Student: The target is a rubrerythrin family protein from Bacteroidota: MAYTKSTSDSKSRTAGKSKNRTSVSRGVGKSNSILQTFFYESLKDIYWAEKQLTKALPKMQKAATTPELKAAIEEHIAQTKEQVGRLEEVFQLMERKVQAKKCDAMEGLIKKGESIIEETEDGTMTRDVGIIMAAQKVEHYEIATYGGLVQIATVLGEDEVVKLLNQTLEEEKETDAGLSEIAENKINWQAEQEGEEREEE

The starting design is an 82-residue minibinder: MSLKRVRKYVSNTLKFLARLLKRFDKSFAREIERARKAGLSLKELEKFFKRARKRAEKGAKAVAAVFEELEKAVKGVRKKLQ

The two are predicted to dock like this:
């Protein structure tokens, strides 16, 4: 029967016999280290975030003006649904319950995006500039989060989990780059048309 | 708008679309990338965009709208060059 002695802070040294514990096998008698617990809590947090994004992204897509941005968001909705499932696979590999825990950061970022839509006029380029800014803030939050999770999973020796989390990390980087490309291409194009219109007058 | 600037806009947009479509329709993505690299005339691009829009309408409404915008951009430059 496994018991865990009260944690480290009083007797960080009681872990001295730590290495030859019979319960160190993966999946059975797993350590409840502080790092493992933090990892699990962080997984629940990003899982909530991804699920909330599946609900928020369709509204953002509908509000977007340009077809390029609508197309990018549509693809990202599909990716995000896959990423939710990938996190469920990560929970299974960790032999932990699939659970969500409210992510205050993502809630705030989603509310920010909603405010931008409320404050901008439908059909405008300003609407799309704002949507891209909000979307990139979400992407950078996810990039930071998955980057940290990959590092923790590496320390924990969870090689299959590292592979799955890296896949999502790379997908978020690609999404962010695509949003930057839309912003750059559209801005340049619009500036060219404004110059052209003046010459024609 | 200069021809050079329209070609840059078209090329960047086609590159984006080809990347986006890789997971949904690999053959369409390859067709788009091939057209991007082929050095097509403005008239040839306009014809390509019409065909691509129709193909995209069956499953990718937003992509079809992008091709419609590309067609408008090319038409605008062609009228100016006449």
């Amino acid at each position: 029967m496994a018991y865990t002695k009260s944690t480290s802070d009083s007797k960080s040294r009681t872990a001295g016999k730590s290495k030859n514990r019979t319960s160190v096998s993966r999946g059975v008698g797993k350590s409840n280290s502080i790092l493992q617990t933090f990892f699990y809590e962080s997984l629940k947090d990003i899982y909530w975030a991804e699920k909330q994004l599946t609900k928020a992204l369709p509204k953002m897509q509908k509000a977007a003006t340009t077809p390029e941005l609508k197309a990018a968001i549509e693809e990202h909705i599909a990716q995000t649904k896959e990423q939710v499932g990938r996190l469920e696979e990560v929970f299974q590999l960790m032999e932990r319950k699939v659970q969500a825990k409210k992510c205050d950061a993502m809630e705030g970022l989603i509310k920010k995006g909603e405010s931008i839509i409320e404050e901008t006029e439908d059909g405008t380029m300003t609407r799309d500039v704002g949507i891209i800014m909000a979307a990139q803030k979400v992407e950078h939050y996810e990039i930071a989060t998955y980057g940290g999770l990959v590092q923790i999973a590496t320390v924990l020796g969870e090689d299959e989990v590292v592979k799955l989390l890296n896949q999502t990390l790379e997908e978020e980087k690609e999404t962010d780059a695509g949003l930057s490309e839309i912003a750059e291409n559209k801005i340049n194009w619009q500036a060219e048309q404004e110059g052209e219109e003046r010459e024609e007058e | 708008m200069s021809l050079k600037r329209v070609r840059k806009y078209v090329s960047n947009t086609l590159k984006f679309l080809a990347r986006l479509l890789k997971r949904f329709d690999k053959s369409f993505a390859r067709e788009i990338e091939r057209a991007r690299k082929a050095g097509l005339s403005l008239k040839e691009l306009e014809k390509f965009f019409k065909r691509a829009r129709k193909r995209a309408e069956k499953g990718a409404k937003a992509v079809a709208a992008v091709f419609e915008e590309l067609e408008k951009a090319v038409k605008g430059v062609r009228k100016k060059l006449q």

How does it sit on the target?

Tutor: All structures and binding effects here are computed predictions, not laboratory measurements. The binder lays helices 1 and 4 against a helical, glutamate-rich surface. On helix 1, F16 and L20 cover the target's A71, A72 and I182, while V6 and Y9 meet its W189. On helix 4, A65, V66 and E69 gather around the target's P67. The binder's R5, R19, R23 and K80 form salt bridges with target glutamates.

Student: What does F24R do in helix 1?

Tutor: It is predicted to stabilize the complex, and this variant becomes the running best. F24 rests against the target's E75, whereas R24 forms salt bridges with E75 and E82. A positive charge probably suits this acidic patch better than an aromatic ring.

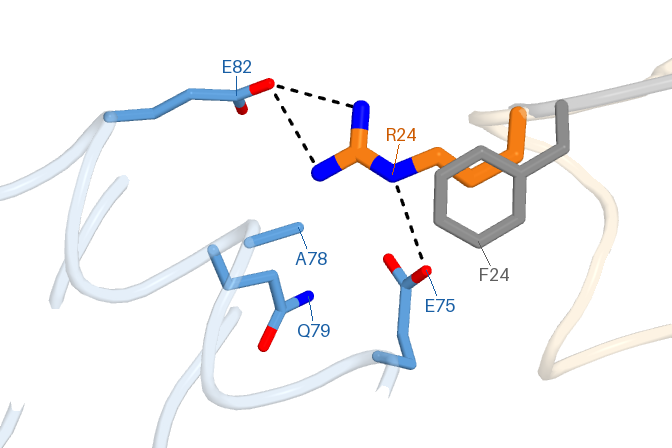
F24R near target E75 and E82, with the old side chain gray, the new one orange and target residues blue. Only one of the repeated predictions is pictured each time, with dashes for its possible hydrogen bonds; the discussion ignores those that don't recur across predictions.

Student: And M1L, at the binder's N-terminus?

Tutor: This replacement is also predicted to stabilize the complex and is carried forward. Both residues touch the target's E196 and hydrogen-bond to it through their backbone, but leucine also lies against W189. That hydrophobic contact may help, though methionine reaches W189 in the starting model too, so the explanation is uncertain.

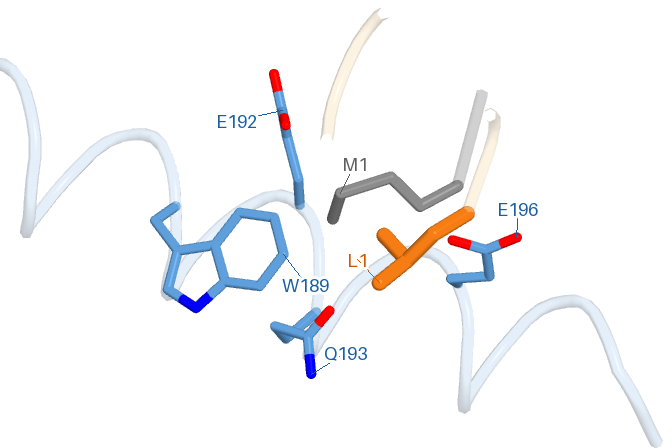
M1L beside target W189 and E196.

Student: What about going back with R24F?

Tutor: The reversal is predicted to destabilize the complex, so R24 stays. Phenylalanine still touches the target's E75 but loses the salt bridges to E75 and E82, suggesting that charge is what matters.

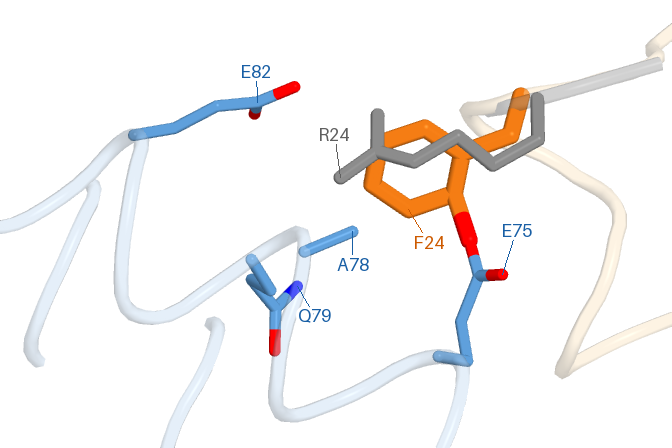
R24F with target E75, A78, Q79 and E82.

Student: How does R24W compare with the running best?

Tutor: It is predicted to destabilize the complex and is dropped. Tryptophan only grazes the target's E75, and its larger ring apparently cannot make up for the lost salt bridges.

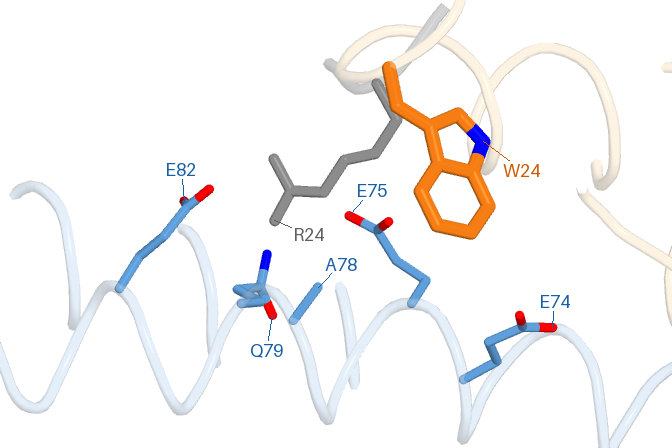
R24W near target E74, E75 and E82.

Student: What happens with V66K, in helix 4?

Tutor: It is predicted to destabilize the complex greatly, so V66 remains. Valine sits against the target's P67 and E68. The lysine variant cannot be placed reliably, leaving no new contacts to interpret. Possibly a long, charged chain fits poorly where compact valine sits, even beside a glutamate.

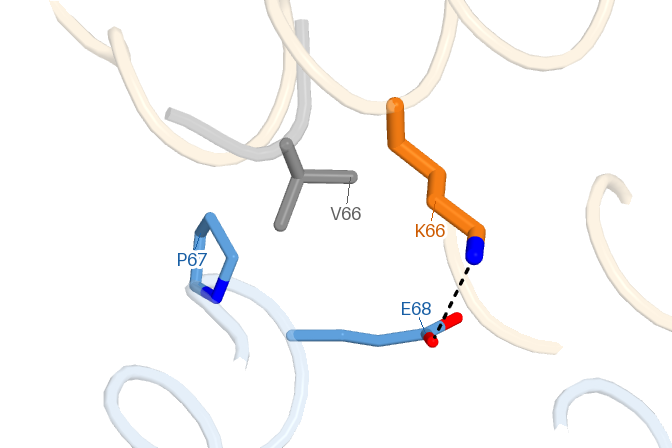
V66K with target P67 and E68.

Student: And A60S, in the loop before helix 4?

Tutor: Serine is predicted to stabilize the complex, and it joins L1 and R24 in the running best. Alanine hardly reaches the target's E74, while serine hydrogen-bonds to it, a plausible benefit of the added hydroxyl. Other contacts shift too: the binder's R23 and E69 lose salt bridges to the target's E174 and K186, respectively, and R23 lies near the target's like-charged R86. The hydrogen bond may therefore be only part of the story.

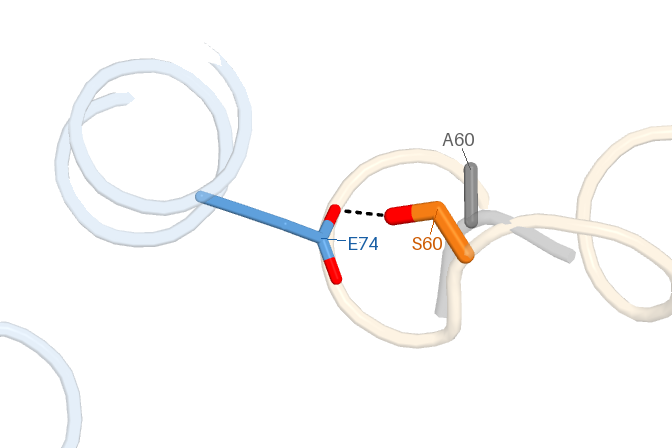
A60S beside target E74.

Student: What does L20K do in helix 1?

Tutor: It is predicted to destabilize the complex severely, and L20 is retained. Leucine lies against the target's A71 and E75, but lysine keeps only the E75 contact and forms no salt bridge. Covering the small, nonpolar A71 seems to be this position's job.

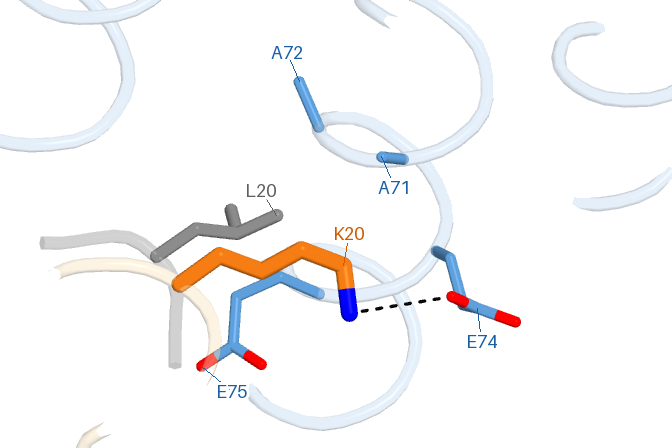
L20K with target A71, A72, E74 and E75.

Student: How does R24F fare now that the binder has S60?

Tutor: Again it is predicted to destabilize the complex, so arginine stays. The salt bridge to the target's E75 gives way to a glancing contact, consistent with the same preference for charge.

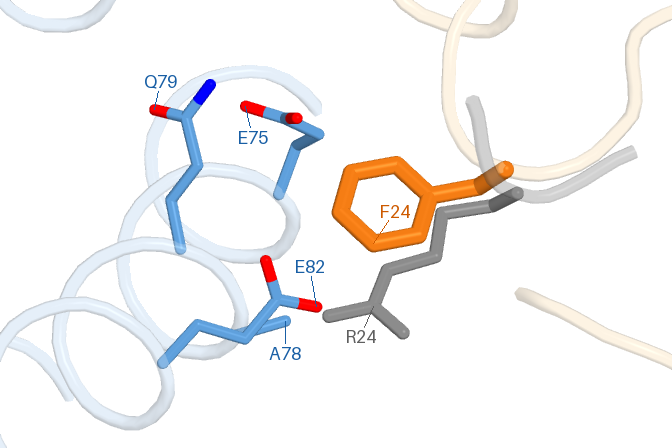
R24F in the S60 binder, near target E75 and E82.

Student: What about R5H, early in helix 1?

Tutor: Predicted stability is about the same, and the running best stands. Arginine rests on the target's E192 and forms a salt bridge with it, whereas histidine has no consistent target contact. That bridge appears dispensable.

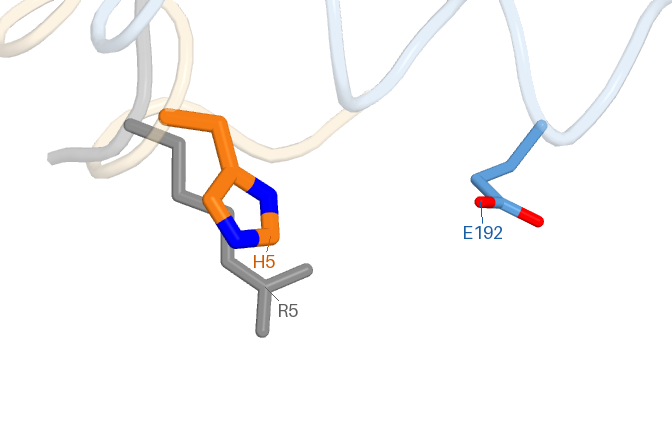
R5H beside target E192.

Student: And F16L, further along that helix?

Tutor: The complex is predicted to be about as stable, so F16 is kept. Phenylalanine touches the target's E68, A72 and I182. Leucine loses A72 but holds the others, so a smaller hydrophobic side chain may be enough.

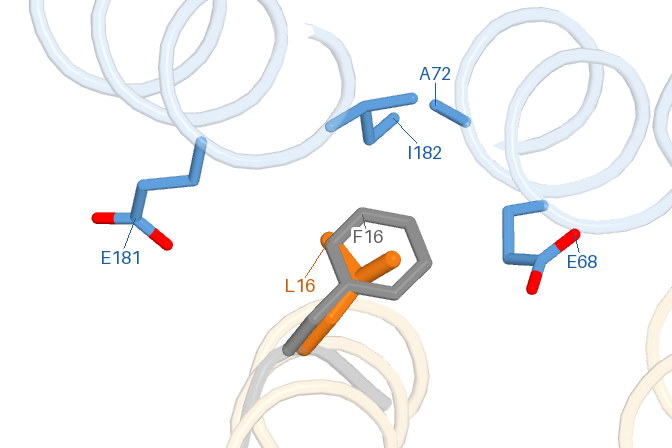
F16L among target E68, A72, E181 and I182.

Student: What comes of R5M?

Tutor: It is predicted to leave stability essentially unchanged and is not adopted. Methionine stays against the target's E192 without the salt bridge, while the binder's E69 regains its bridge to the target's K186. As with histidine, position 5 seems to manage without arginine's charge.

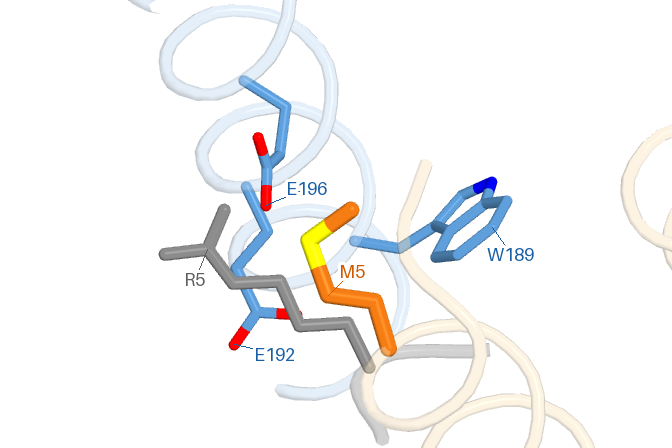
R5M with target W189, E192 and E196.

Student: How about L1K, at the N-terminus?

Tutor: Little change in stability is predicted, and L1 remains. Leucine touches the target's W189 and E196, while lysine finds no lasting partner, and the binder's R5 switches its salt bridge from target E192 to E196. The contacts do not explain why this is tolerated, and they caution against crediting leucine's earlier gain to W189 alone.

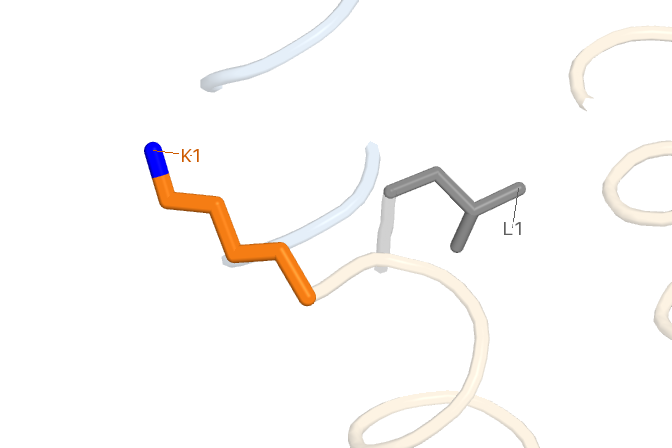
L1K with the old binder laid onto the new pose and no target residue close enough to draw.

Student: What does K80R do, late in helix 4?

Tutor: It is predicted neither to stabilize nor to destabilize the complex appreciably, so K80 stays. Lysine forms salt bridges with the target's E196 and E200, and arginine with E196 alone. Either positive side chain seems adequate.

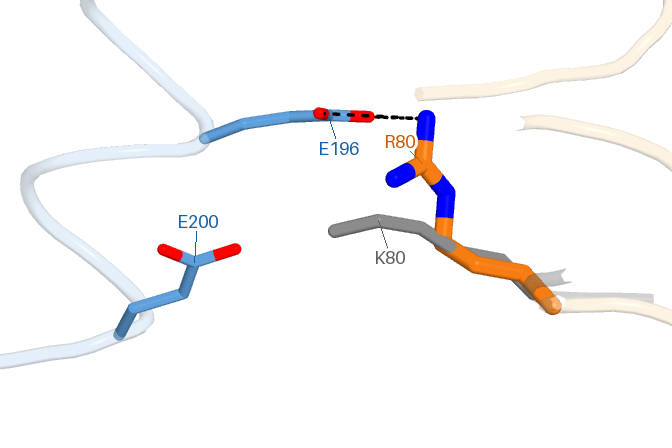
K80R near target E196 and E200.

Student: And V66Q, in the same helix?

Tutor: This variant is predicted to destabilize the complex greatly and is set aside. Glutamine keeps valine's contacts with the target's P67 and E68 and adds a hydrogen bond to the E68 backbone, but the binder's Y9 loses its own hydrogen bond to E68. Fitting in a longer, polar side chain may cost more than the new bond returns.

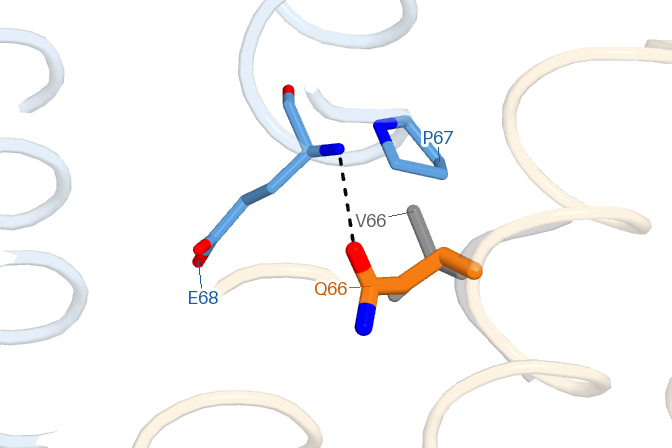
V66Q beside target P67 and E68.

Student: What about V66R?

Tutor: Arginine is also predicted to destabilize the complex sharply, so valine stays. Valine's fit against the target's P67 and E68 gives way to an arrangement too uncertain to read. Lysine, glutamine and arginine are all longer and more polar than valine, so size, polarity or both could be responsible.

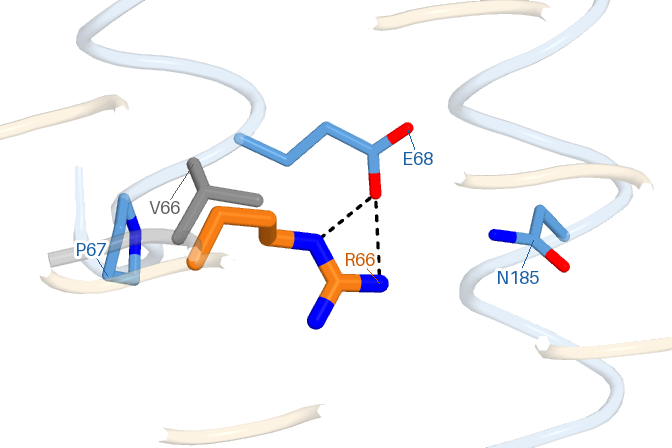
V66R with target P67, E68 and N185.

Student: Which design is best overall?

Tutor: The variant carrying M1L/F24R/A60S, which has a confidently modelled interface and is predicted to form a far more stable complex than the start. Its sequence is: LSLKRVRKYVSNTLKFLARLLKRRDKSFAREIERARKAGLSLKELEKFFKRARKRAEKGSKAVAAVFEELEKAVKGVRKKLQ

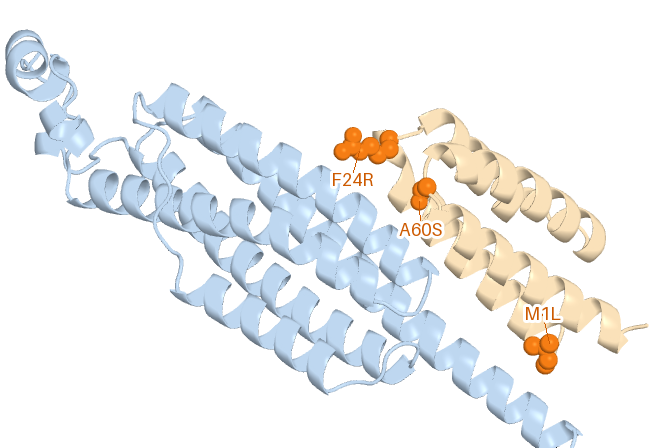
The whole final complex, with the target pale blue, the binder pale orange and the M1L/F24R/A60S side chains as orange spheres.

Student: So what does this target want from a binder?

Tutor: The predictions favor a nonpolar center with polar partners around it. The binder's compact V66 against target P67 and E68, and its hydrophobic L20 over target A71, are the most sensitive of the positions varied. Nearby, position 16 accepts phenylalanine or leucine. At the edge, the predictions favor arginine at 24 for the target's E75 and serine at 60 for its E74. Leucine is preferred to methionine at binder position 1, though lysine does about as well as leucine, and positions 5 and 80 tolerate the replacements tried. The binder's V6, Y9, T13 and A73 meet the target around N185 and W189, but their importance is untested.

Avoid aromatic rings at binder position 24, lysine at 20 and long polar side chains at 66. Even on this acidic target, the predictions favor added positive charge only where it reaches a glutamate without displacing a central hydrophobic contact.